Researcher: The target is a lipoprotein from the Mycoplasma mycoides group, possibly just one domain of it: MILGYEKTNNPKDGYKLKEIPTNINKVPKYLPGIVTSLEGAFKNNQNEKIDGIEHWDTSKVKNMYQTFFGANKFNTDISKWKTSSVTDMRCMFAYTNSFNKDLSEWNVEKTFLSLGFAKGSSYENNRALWPHFKNNNR

The starting design is an 89-residue minibinder: EPSYFHVTAEEAEALKNYGADLQEILSNEEIAGKLSPKTVEEIQLLIEISDTQVVLHDVIQSGFSESKIRAEKRELRDLVEELEEVRAQ

What does the site look like?

Modeller: It is built from target loops. Binder helix 1 meets the target's K12, E39, Y65, R90, F112 and L113. Helix 3 runs from target L115 and R138 toward F69, Q66, K43 and N44, while helix 4 faces Y95 and K119. All structures and binding outcomes here are computed, not measured.

Researcher: What does E48V+D58A do?

Modeller: It is expected to make little difference, so the starting sequence remains the working design. Both helix 3 positions lose salt bridges, to target R138 and K43 respectively, and a hydrogen bond to Q66 also goes. V48 still rests against R138 and A58 against target F69, so packing may be enough here.

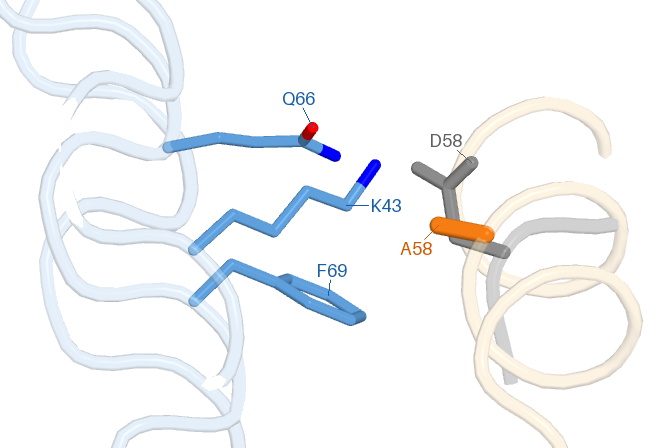
Binder D58A beside target K43, Q66 and F69, with the old side chain gray, the new one orange and target residues blue. Only one of the repeated predictions is pictured each time, with dashes for its possible hydrogen bonds; the text counts only contacts that most of the models share.

Researcher: And S27D+Q61E?

Modeller: That pair is expected to help, and it becomes the working design. In helix 1, D27 grazes target F112, as serine does, and now N135. Position 61 in helix 3 has no lasting contact either way, though nearby D58 gains packing against target K43. These small shifts don't clearly explain the gain.

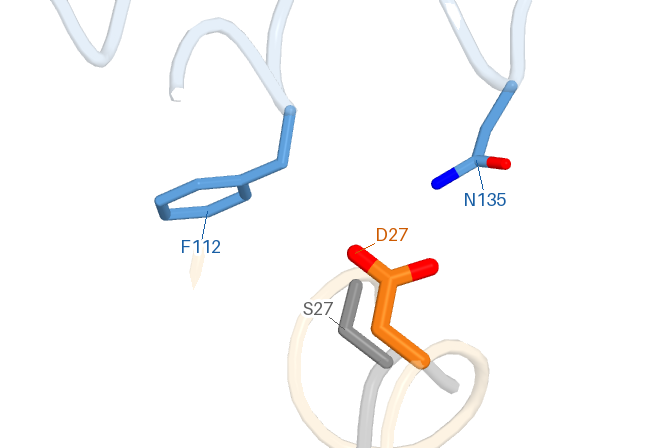
Binder S27D with target F112 and N135.

Researcher: What about V55A?

Modeller: It is expected to hurt badly, leaving no reliable binding pose. V55 in helix 3 only brushes target F69, C91, Y95 and K119, but it may fill a space among them that alanine is too small to occupy.

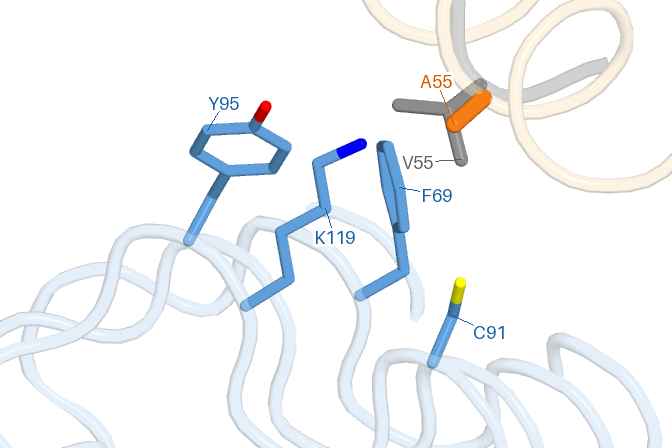
Binder V55A with target F69, C91, Y95 and K119.

Researcher: How does V59D+F64R fare?

Modeller: This variant is expected to hurt severely, and it cannot be placed on the target with confidence. Binder V59 in helix 3 and F64 in the following loop both lie against target Y95. Two charged side chains probably disrupt that hydrophobic cluster, though their separate effects are unknown.

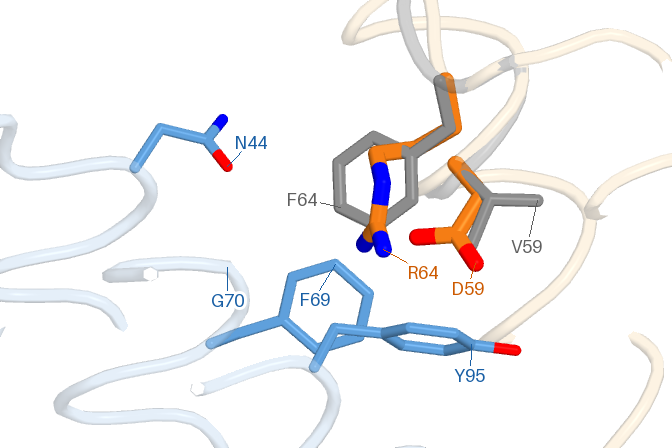
Binder V59D+F64R overlaid on the earlier pose, with target N44, F69, G70 and Y95.

Researcher: And S62I+F64N?

Modeller: Together they are expected to hurt. Position 62 in helix 3 trades its hydrogen bond to target N44 for packing against N44 and F69, while N64 loses the phenylalanine's contact with target Y95. Either loss could outweigh the new packing.

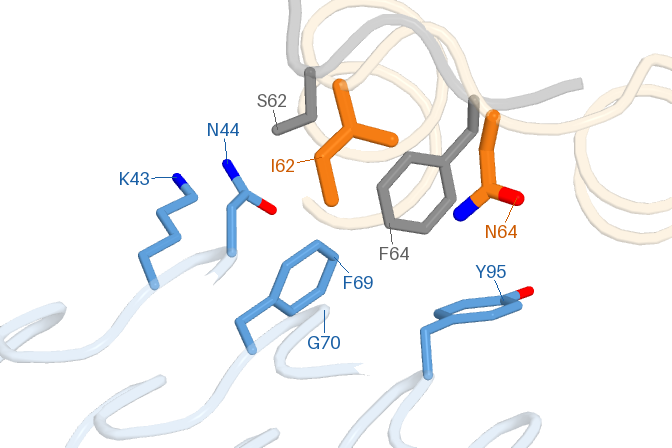
Binder S62I+F64N with target K43, N44, F69, G70 and Y95.

Researcher: What happens with V55Y+E75W?

Modeller: It is expected to hurt greatly, and no dependable pose emerges. Tyrosine may be too bulky for valine's space, and tryptophan in helix 4 cannot keep E75's salt bridge to target K119.

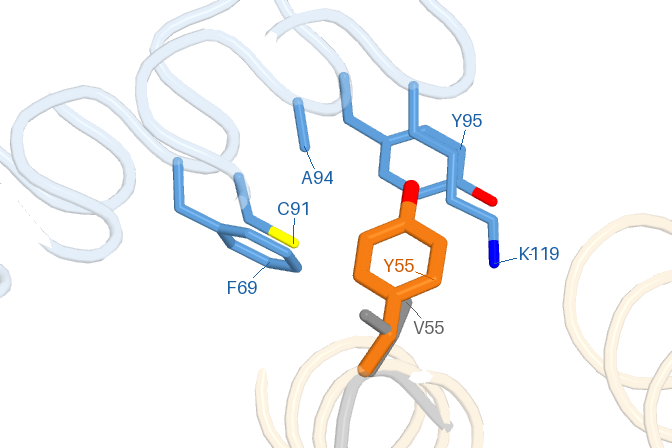
Binder V55Y overlaid on the earlier pose, with target F69, C91, A94, Y95 and K119.

Researcher: What about D51M+E72Y?

Modeller: The combination is expected to hurt a great deal. In helix 3, M51 reaches beyond aspartate's partner, target L115, to Y65, R90 and C91. In helix 4, Y72 leans on target Y95 but gives up E72's hydrogen bond to it and the salt bridge to K119. Binder V59 and K68 also lose their packing with Y95, so disruption around that ring may be the cost.

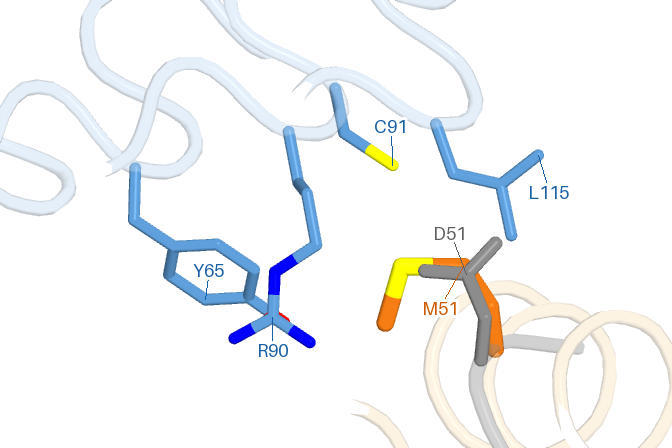
Binder D51M with target Y65, R90, C91 and L115.

Researcher: And D58S+K68I?

Modeller: This is expected to help, and both substitutions join the working design. S58 loses the salt bridge to target K43 but keeps the Q66 hydrogen bond and F69 contact. In helix 4, I68 takes over lysine's packing against target Y95, and binder V59 gains contact with F69. Less charge beside these aromatic rings plausibly suits them, although neither substitution can take the credit alone.

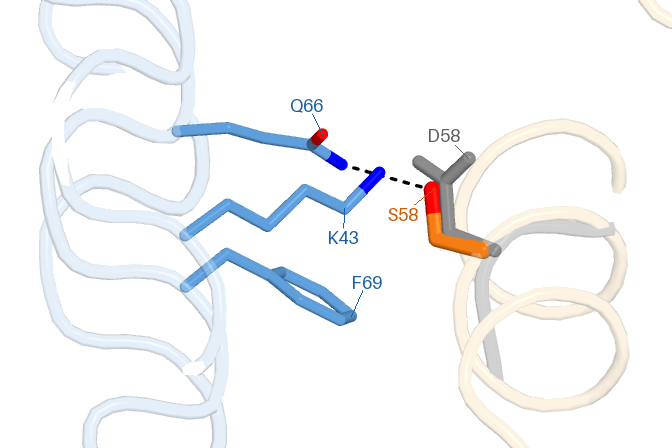
Binder D58S with target K43, Q66 and F69.

Researcher: How does D27N+I68W compare?

Modeller: It is expected to hurt. N27 keeps the same faint contacts, and W68 still lies against target Y95. The contacts don't explain the decline; tryptophan's bulk or the lost negative charge might.

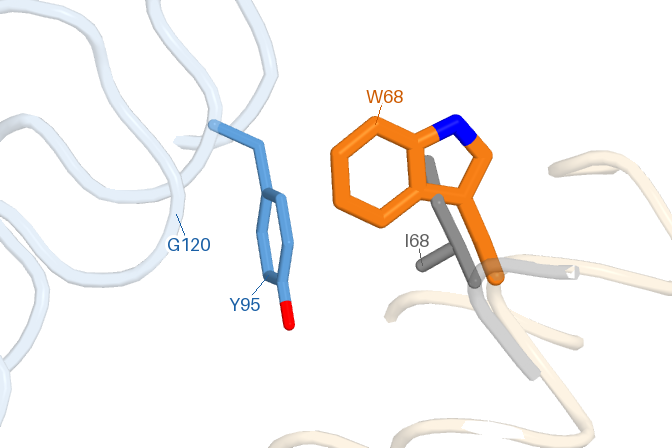
Binder I68W with target Y95 and G120.

Researcher: What does K16E+E72R do?

Modeller: Reversing both charges is expected to hurt sharply, with no trustworthy pose. In the working design, K16 in helix 1 forms a salt bridge with target E39, and E72 forms one with target K119. Each substitution would put like charges together, which probably explains the result.

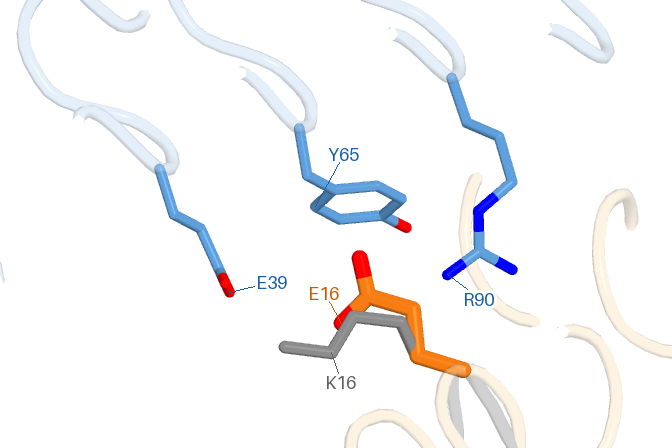
Binder K16E overlaid on the earlier pose, with target E39, Y65 and R90.

Researcher: And G19S+V59I?

Modeller: That variant is expected to hurt. S19 in helix 1 turns a glancing contact with target R90 into a hydrogen bond, and I59 meets target F69 and Y95 just as valine does. Binder D51 even gains a salt bridge to R90, so the contacts offer no clear cause.

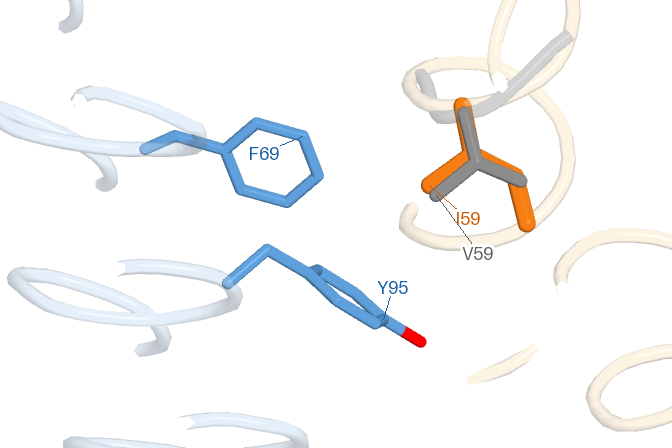
Binder V59I with target F69 and Y95.

Researcher: What about D51V?

Modeller: Valine is expected to help and is carried into the working design. Both side chains sit against target L115, but a nonpolar one probably suits that leucine better and avoids partly burying a charge. Along helix 3, V55 gains packing against target K119, and S58 a hydrogen bond to target K43.

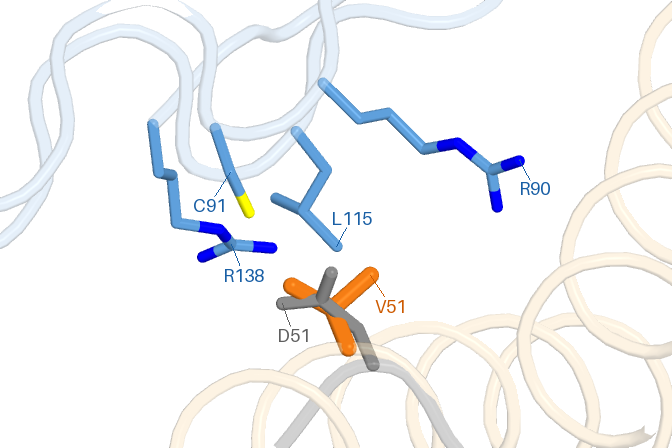
Binder D51V with target R90, C91, L115 and R138.

Researcher: How does K16E+D27F fare?

Modeller: It is expected to hurt substantially. F27 makes fuller contact with target F112, and E16 retains the packing with target Y65 and backbone hydrogen bond to R90. However, the salt bridge is gone, and the glutamate sits near the target's acidic E39 and D88. Repulsion fits both variants containing K16E, though neither isolates it.

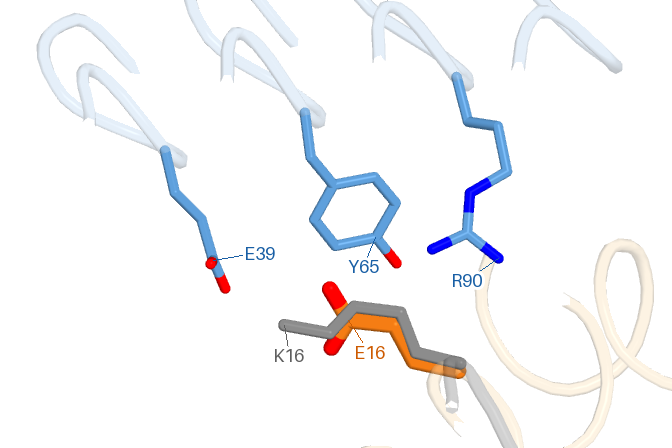
Binder K16E with target E39, Y65 and R90.

Researcher: And K34R?

Modeller: No real change is expected, so lysine stays. Neither side chain at this helix 2 position makes sustained contact with the target.

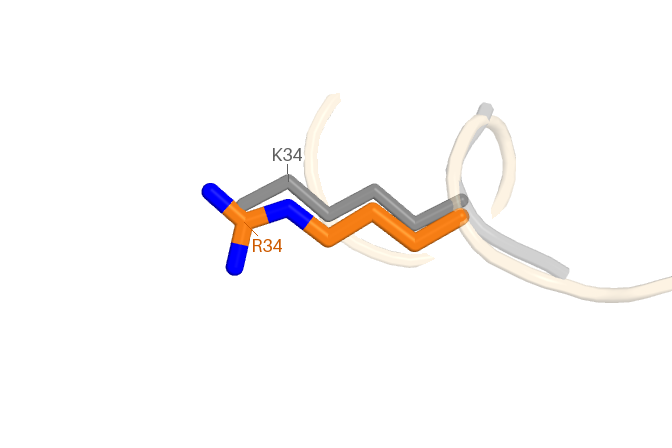
Binder K34R, with no target residue close enough to draw.

Researcher: What happens with I47M+E75I?

Modeller: The pair is expected to be neutral and is not kept. Position 47 in helix 3 skims target L115 either way. I75 replaces the salt bridge to target K119 with a light touch, suggesting that bridge is dispensable, perhaps because binder E72 also pairs with K119.

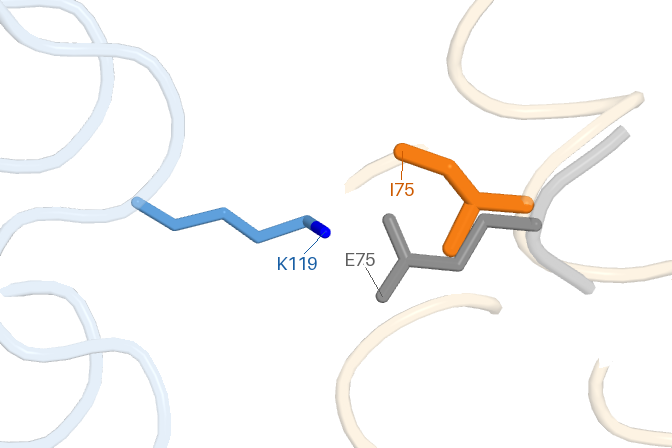
Binder E75I with target K119.

Researcher: And V51M?

Modeller: It is expected neither to help nor to hurt, so valine stays. Methionine keeps the contact with target L115 and adds R90 and C91 without predicted benefit. Its tolerance here points to E72Y as the likelier problem in D51M+E72Y, although the surrounding sequence differs.

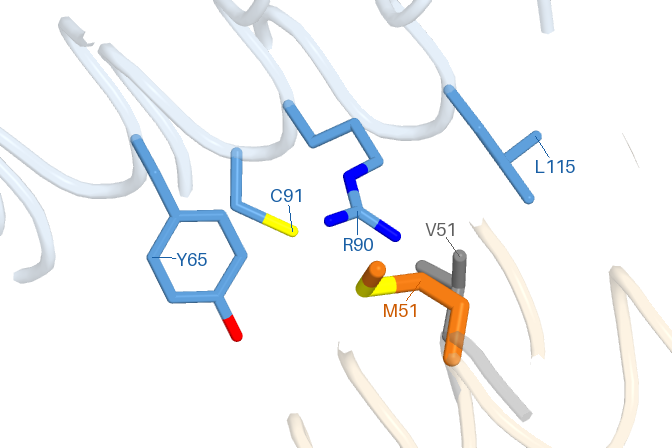
Binder V51M with target Y65, R90, C91 and L115.

Researcher: Which design comes out best overall?

Modeller: The one carrying S27D+D51V+D58S+Q61E+K68I, which is predicted to be far better than the start and has a confidently modelled interface: EPSYFHVTAEEAEALKNYGADLQEILDNEEIAGKLSPKTVEEIQLLIEISVTQVVLHSVIESGFSESIIRAEKRELRDLVEELEEVRAQ

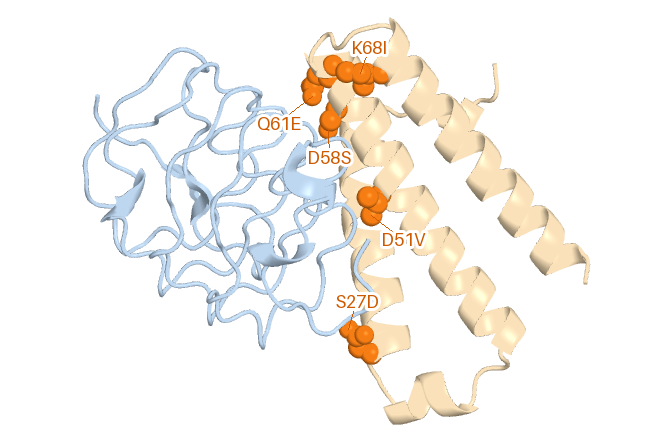
The final complex, with the target pale blue, the binder pale orange and side chains that differ from the start as orange spheres.

Researcher: So what does this target want from a binder?

Modeller: The predictions favor a nonpolar center, with binder V55, V59, F64 and I68 covering target F69 and Y95, and valine or methionine at 51 against target L115. Position 55 looks especially sensitive to size: alanine alone is expected to hurt badly, as is a variant containing tyrosine.

Around that center, they favor complementary charges, chiefly binder K16 opposite target E39, and binder E72 linking target K119 and Y95. Small polar side chains suit binder positions 58 and 62, which hydrogen-bond to target K43, Q66 and N44. Binder E61 also pairs with K43 in the final model, while the salt bridges from positions 48 and 75 appear optional.

They disfavor variants that reverse the charges at 16 and 72, make 59 or 64 polar, or put large aromatics at 68 or 72, though those lessons come from paired substitutions. Extra contacts alone do not reliably improve predicted binding.